The starting design is a 66-residue minibinder of three helices, set against a bacterial HigA family addiction module antidote protein. Every effect on binding described here is predicted by computation, and neither the structures nor the outcomes have been measured.

Target sequence: MNEIQLNQYVPDYLVTPGEVLEEYLEAYGMTPVELADRTGLDQKTVGDLIQGNAPITLETALKLERALSRPAHFWNNLERQFQEDRARLGQGRPQRPPGKAKPVDLPVAR

Starting design: SPEEPAKGPLEEPLLYAAVILKKMKSKEDRDNYIKFLEKESAEMFKEFPRLKDVFDEYIAKVLAQQ

In silico complex, binder last:
């Protein structure tokens, strides 16, 4: 019964790695200033990451892993997915079912 | 939040879902997305009912931050 017609009723959403990072920080009560201190990144760089104005590089992902104890591949995968989604939307092409937010992936982290 | 939801299997998916919920401008879209997440997680919640409580608590927290 949860059939969703092809993207008519589910809007496309781009999710940047920075937005996920910001949500993480908020959930754990950590400020961007504290993140900068823990990672050794300057505050402008942290701000750019959160705002989606800079990509998460491999080097940054490793620093996030050390500071947050969350694997670098998690951040790298978010960046890769964002770049794919943005490229597809920039060309007016449907990506993976939009608005489904990779439903098989979200709840199956068991 | 001091009651972090998914210490374990839900945490990463809930972070992503929270970002999407915060981008949704209508209550109808948010409600539909939450129902979708519940349906996709139904077997997990049946096997591990406590995870449904964690899911509900986190979703409520995210919506209250609007």
């Amino acid at each position: 019964m949860n059939e969703i017609q092809l993207n008519q009723y589910v809007p496309d959403y781009l999710v940047t790695p920075g937005e996920v990072l910001e949500e993480y920080l908020e959930a754990y009560g950590m400020t961007p200033v504290e993140l900068a201190d823990r990672t050794g990144l300057d505050q402008k760089t942290v701000g750019d990451l959160i705002q989606g104005n800079a990509p998460i590089t491999l080097e940054t992902a490793l620093k996030l892993e050390r500071a947050l104890s969350r694997p670098a591949h998690f951040w790298n995968n978010l960046e890769r997915q964002f770049q794919e989604d943005r490229a597809r939307l920039g060309q007016g092409r449907p990506q993976r079912p939009p608005g489904k937010a990779k439903p098989v992936d979200l709840p199956v982290a068991r | 939040s001091p009651e972090e939801p998914a210490k374990g299997p839900l945490e990463e998916p809930l972070l992503y879902a929270a970002v999407i919920l915060k981008k949704m401008k209508s209550k109808e879209d948010r409600d539909n997305y939450i129902k979708f997440l519940e349906k996709e997680s139904a077997e997990m919640f049946k096997e591990f009912p406590r995870l449904k409580d964690v899911f509900d608590e986190y979703i409520a927290k995210v919506l209250a931050q609007q």

The binder rests mainly on its first helix. Its Leu15, Tyr16, Val19 and Ile20 cover a largely hydrophobic target patch that includes Val15, Val20, Tyr24 and Leu78. Charged pairs flank this patch: binder Glu11 and Glu12 form salt bridges with target Arg70, while binder Lys22 and Lys23 meet target Glu19, Glu23 and Glu26. Each mutant is compared with the reference, the best design up to that point, which is initially the starting design. All substitutions are in the binder.

F36Y adds a hydroxyl to a helix 2 phenylalanine that has no consistent contact with the target. The substitution is predicted to be tolerated. The binder repositions and its tyrosine lies against target Tyr9, but this brings no clear advantage, so the reference stands.

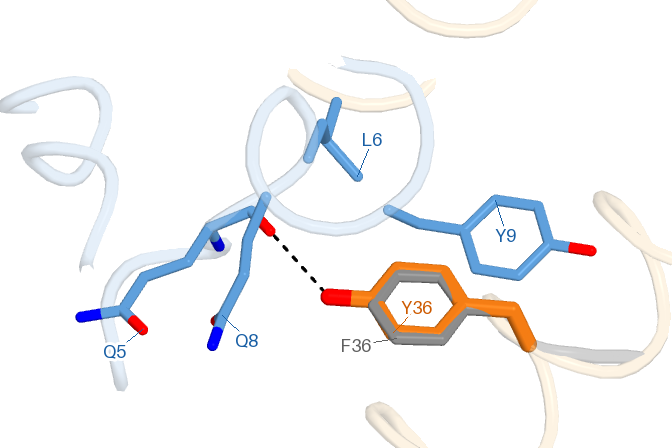
F36Y beside target Leu6 and Tyr9, with the old binder superposed on the new pose, the old side chain in gray, the new one in orange and target residues in blue. Dashes in these pictures mark polar contacts in a single prediction; the text follows the consensus of the predictions, so the two can differ.

K39E reverses the charge of another helix 2 residue that lies clear of the target. Predicted binding is essentially unchanged. The glutamate also finds no partner, which probably explains why its charge matters little. As the pose adjusts, binder Lys7 reaches target Tyr28 and binder Glu12 stops packing against target Arg70.

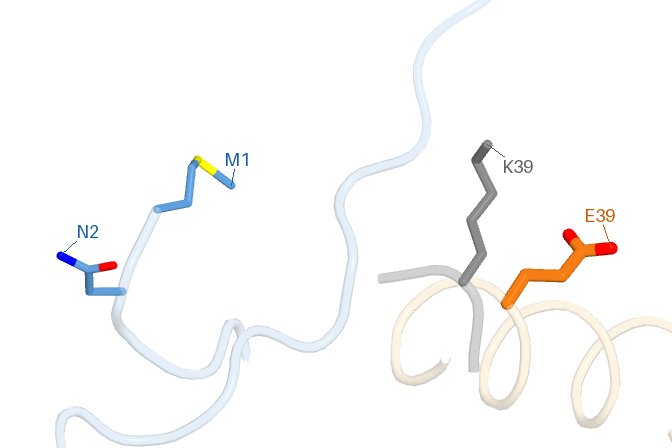
K39E with target Met1 and Asn2.

E40W puts a large aromatic ring in place of Glu40, which has no regular partner on the target. The mutant is neither a better nor a poorer predicted binder. In an altered pose the tryptophan meets target Lys102 and Pro103, in a tail that may be too mobile to reward packing.

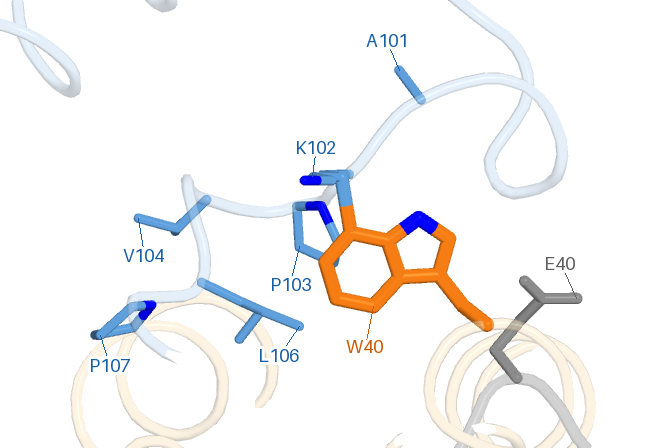
E40W near target Lys102, Pro103 and Val104.

Near the binder's N-terminus, Glu4 leans on target Tyr28, and E4I makes this position hydrophobic. The predicted effect is neutral. The isoleucine only grazes target Arg38, while a change of pose brings binder Ile20 to target Val10 and binder Tyr33 to target Tyr9. The original contact appears replaceable.

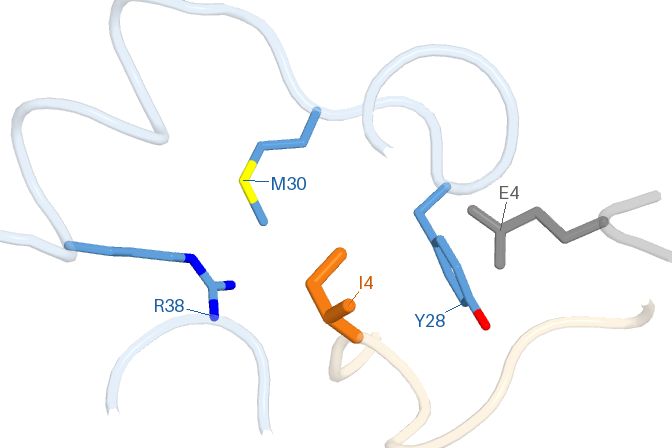
E4I with target Tyr28, Met30 and Arg38, the old binder overlaid on the new pose.

A18E introduces a longer, acidic side chain in helix 1, where Ala18 sits against target Glu23. It is predicted to be severely damaging and is discarded. The complex can no longer be modelled with confidence, so new contacts cannot be assigned. A glutamate here would plausibly both crowd and repel the target's carboxylate.

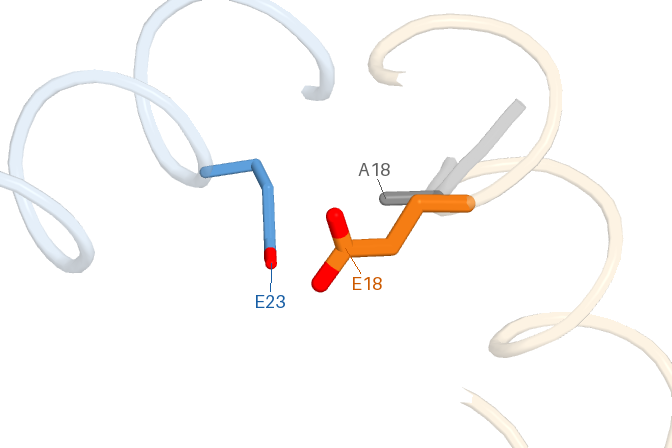
A18E and target Glu23.

In helix 3, Tyr58 forms a hydrogen bond to that same target Glu23, and Y58F removes the hydroxyl responsible. The complex is predicted to be about as stable as before. The phenylalanine keeps no lasting contact, but the pose moves and binder Lys22 now packs against target Glu23, perhaps compensating for the lost bond.

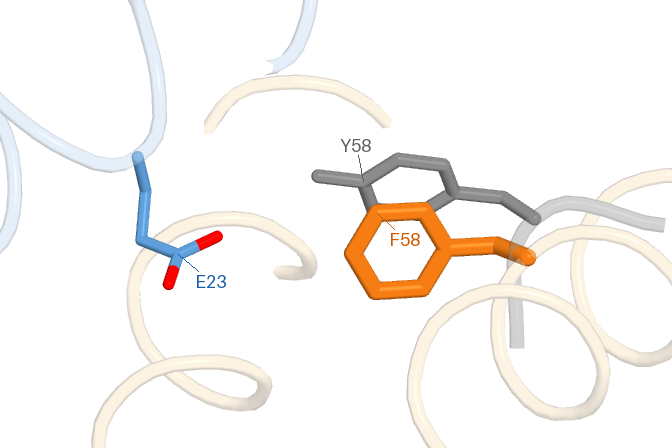
Y58F and target Glu23.

S41L enlarges a helix 2 serine that only brushes target Pro107. This substitution is predicted to be tolerated. The leucine does not settle on the target, so its hydrophobic surface seems to go unused, although the binder shifts and its Tyr33 picks up target Tyr9.

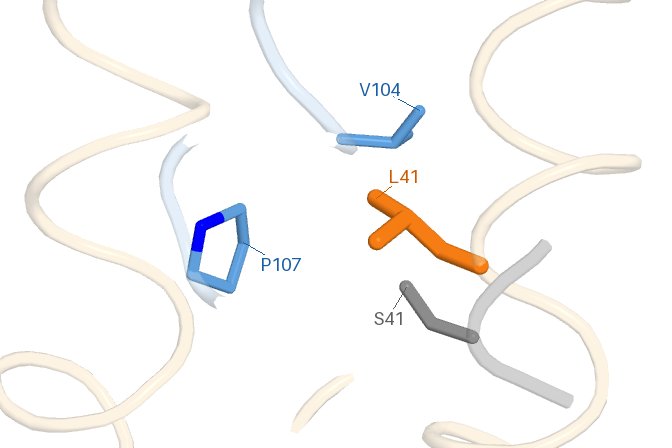
S41L near target Val104 and Pro107.

E4R exchanges Glu4, the residue resting on target Tyr28, for a positively charged arginine. Predicted binding stays level with the reference. In the resulting pose the arginine has no persistent partner. With acidic, hydrophobic and basic residues faring alike, position 4 probably contributes little.

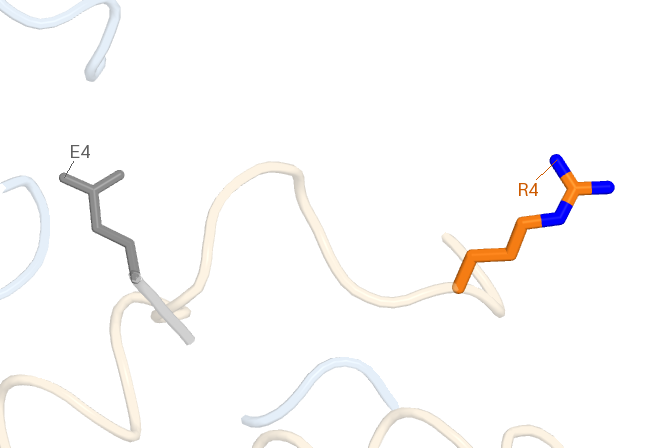
E4R, with the old binder overlaid on the new pose and no target residue near enough to show.

S41N replaces Ser41, in faint contact with target Pro107, with a somewhat larger polar residue. No appreciable change in binding is predicted. The asparagine stays off the target, and binder Pro13 parts from target Leu106 as the pose changes, suggesting that contacts with the tail are easily spared.

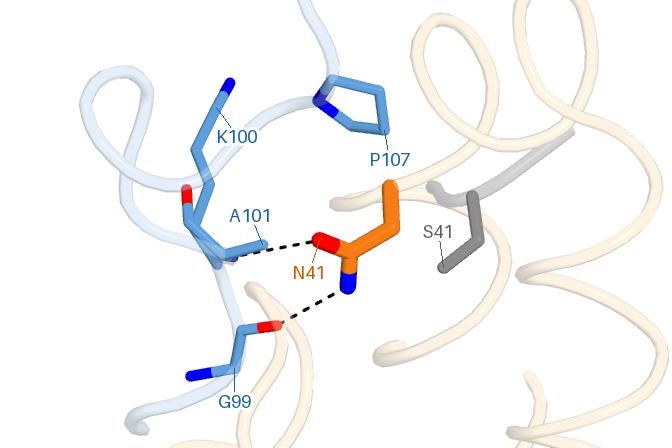
S41N with target Lys100, Ala101 and Pro107.

F36G strips the side chain from Phe36, which has no firm hold on the target in the reference. The mutant is a comparable predicted binder. The pose changes and the glycine makes no contact. Glycine generally weakens helices, but no cost is evident in this comparison.

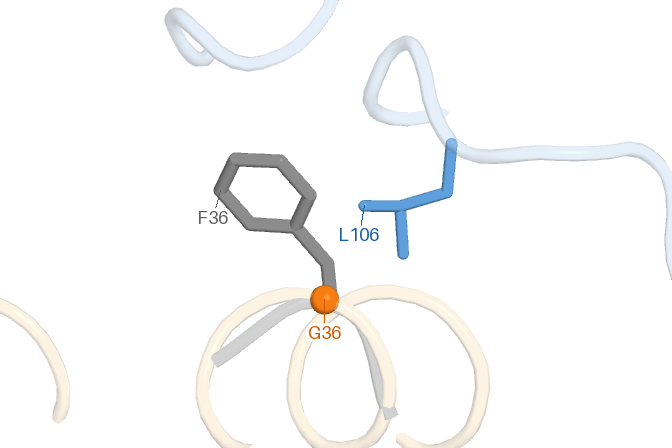
F36G and target Leu106, the old binder overlaid on the new pose.

E40F places a phenylalanine at the unengaged Glu40. It is predicted neither to stabilize nor to destabilize the complex. The repositioned binder sets this ring against target Gln5. Tryptophan and phenylalanine thus find opposite ends of the target chain, which suggests that no defined pocket awaits position 40.

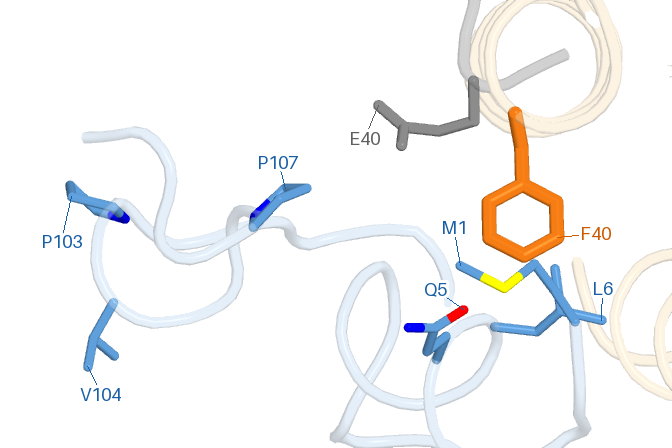
E40F among target Gln5, Leu6 and Pro103.

K22Y substitutes an uncharged aromatic residue for Lys22, which forms salt bridges with target Glu23 and Glu26. The mutant is a far poorer predicted binder and is dropped. No reliable binding pose emerges. The likely cause is that tyrosine cannot balance the target's negative charge, and its rigid ring may also fit badly where a flexible lysine lay.

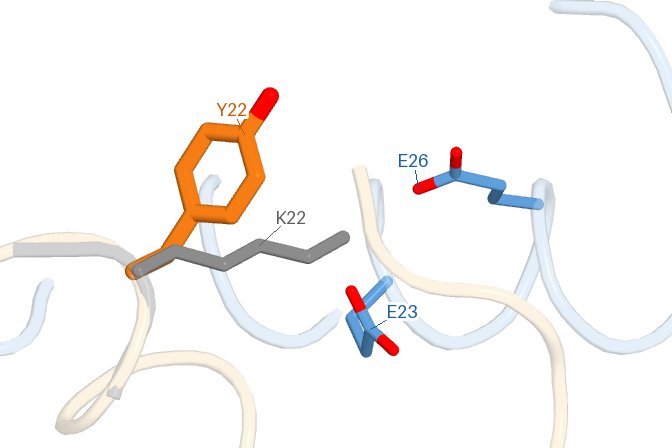
K22Y with target Glu23 and Glu26, the mutant overlaid on the earlier design's pose.

F36E turns Phe36, which is not steadily engaged with the target, into an acidic residue. The change is predicted to be tolerated. The pose moves and the glutamate remains unpaired. Since tyrosine, glycine and glutamate all serve about equally, the starting design seems to ask little of this position.

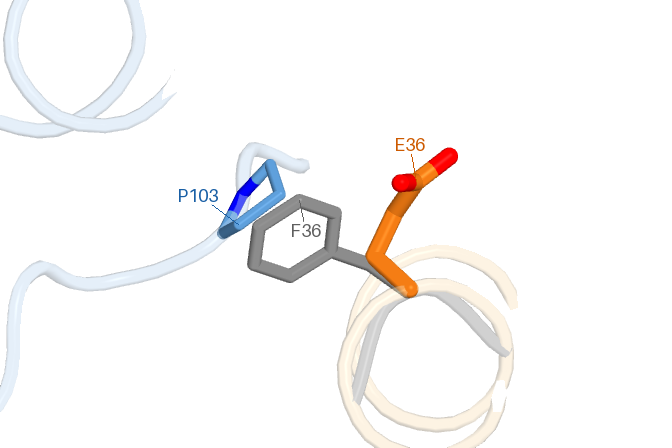
F36E near target Pro103, the old binder overlaid on the new pose.

P9A replaces a proline early in helix 1 that has no sustained target contact. The substitution is predicted to be advantageous, and this mutant becomes the reference. The alanine does not engage the target either, but the binder reseats so that its Tyr16, Ile20 and Tyr33 gain packing with target Leu6, Val10 and Tyr9, respectively. The benefit is presumably indirect: alanine supplies the backbone NH that proline lacks and may allow a more regular helix.

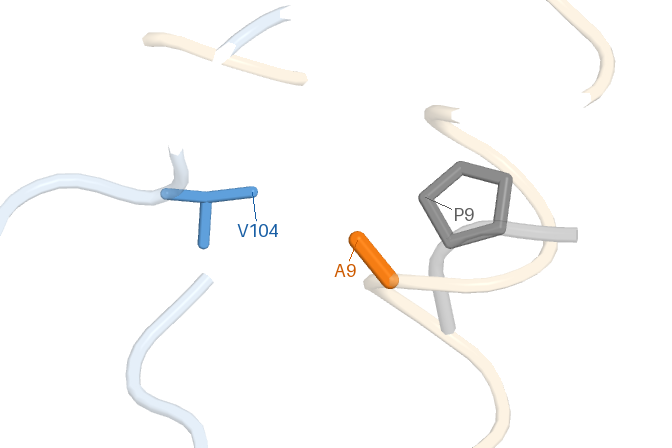
P9A and target Val104, the old binder overlaid on the new pose.

In the reference carrying P9A, Tyr16 lies against target Leu6, Asn7, Val15 and Leu78 and hydrogen-bonds to Asn7. Y16M trades its ring for a flexible chain. This is predicted to destabilize the complex and is not retained. In a shifted pose the methionine keeps only target Val15, and binder Glu12 loses its packing on target Arg70. Hydrophobicity alone seems insufficient without the breadth of the ring or its hydroxyl.

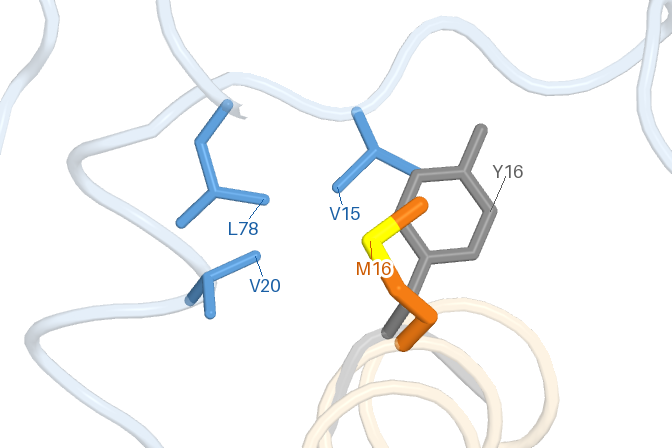
Y16M with target Val15, Val20 and Leu78, the old binder overlaid on the new pose.

P13V replaces another helix 1 proline, one that just skims target Leu6 in the reference. The mutant is a better predicted binder and becomes the reference, now carrying both P9A and P13V. The valine has no stable target contact, so the contacts do not explain the gain. Removing a proline may again favor the helix that presents the binding residues.

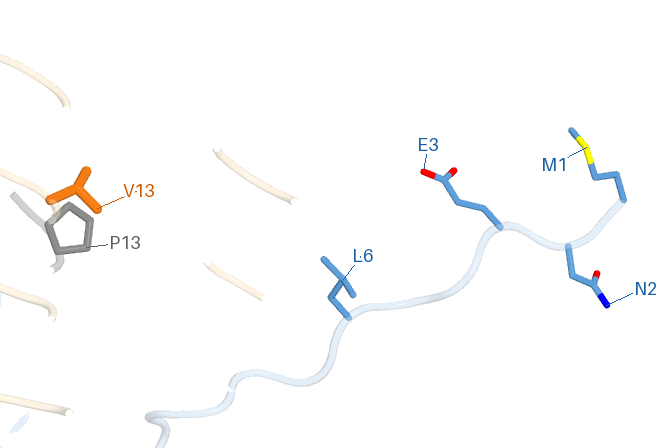
P13V near target Asn2, Glu3 and Leu6.

Y16S shortens Tyr16, which now rests on target Val15 and Leu78, to a small polar residue. It is predicted to be damaging and is set aside. The serine scarcely reaches target Val20 and Leu78. As the binder moves, its Leu15 gains target Phe74 but its Tyr33 leaves target Val10. Like methionine, serine probably fails to fill the space occupied by the ring.

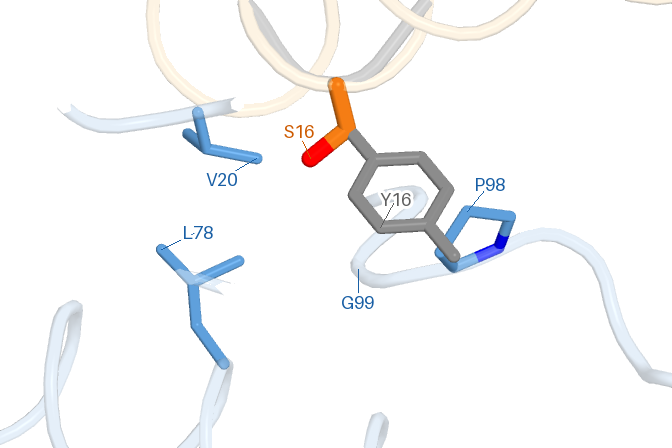
Y16S with target Val20 and Leu78, the old binder overlaid on the new pose.

M24I introduces a branched side chain in the loop after helix 1, where Met24 lies on target Tyr13. Predicted binding hardly differs, and the reference stands. The isoleucine preserves this contact, which apparently accepts either hydrophobic residue. Meanwhile the pose changes, and binder Phe36, which in this reference touches target Leu6 and Tyr9, moves to target Ala101.

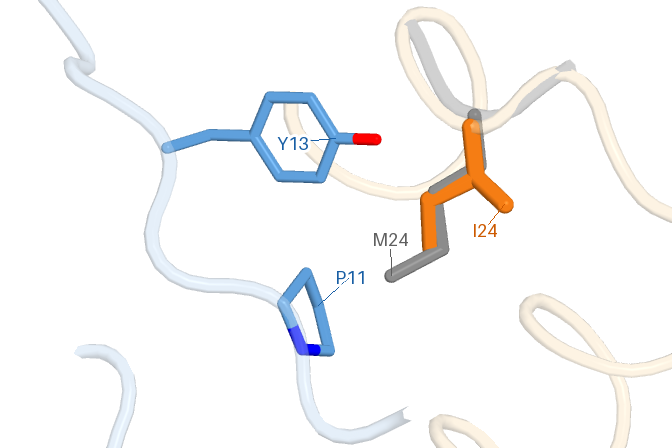
M24I with target Pro11 and Tyr13, the old binder overlaid on the new pose.

The best design overall therefore carries P9A and P13V. It is a far better predicted binder than the starting design, and its interface is modelled with confidence.

Final design: SPEEPAKGALEEVLLYAAVILKKMKSKEDRDNYIKFLEKESAEMFKEFPRLKDVFDEYIAKVLAQQ

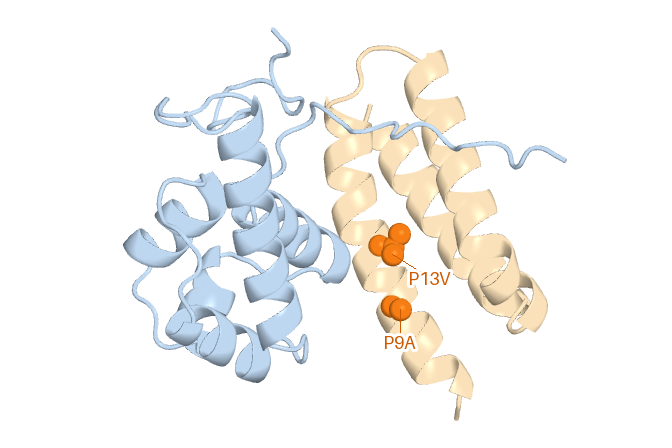
The whole final complex, with the target in pale blue, the binder in pale orange and the side chains that differ from the start as orange spheres.

Against this target, the predictions favor a first helix without proline at positions 9 and 13, presenting a hydrophobic face between charged flanks. They favor tyrosine over methionine or serine at binder position 16, against target Val15 and Leu78. The acidic patch at target Glu23 and Glu26 is best met by a small, uncharged residue at position 18 and a lysine at position 22; glutamate at the former and tyrosine at the latter are the substitutions most to be avoided.

Binder Leu15, Val19 and Ile20 complete the modelled hydrophobic face, with Glu11 and Glu12 paired to target Arg70 and Lys23 to target Glu19, although none of these is tested by substitution. Binder position 24 accepts methionine or isoleucine against target Tyr13. In the starting design, positions 4, 36 and 39 to 41 and the hydroxyl of Tyr58 appear permissive, and placing large side chains in helix 2 to reach the target's chain ends offers no clear predicted gain.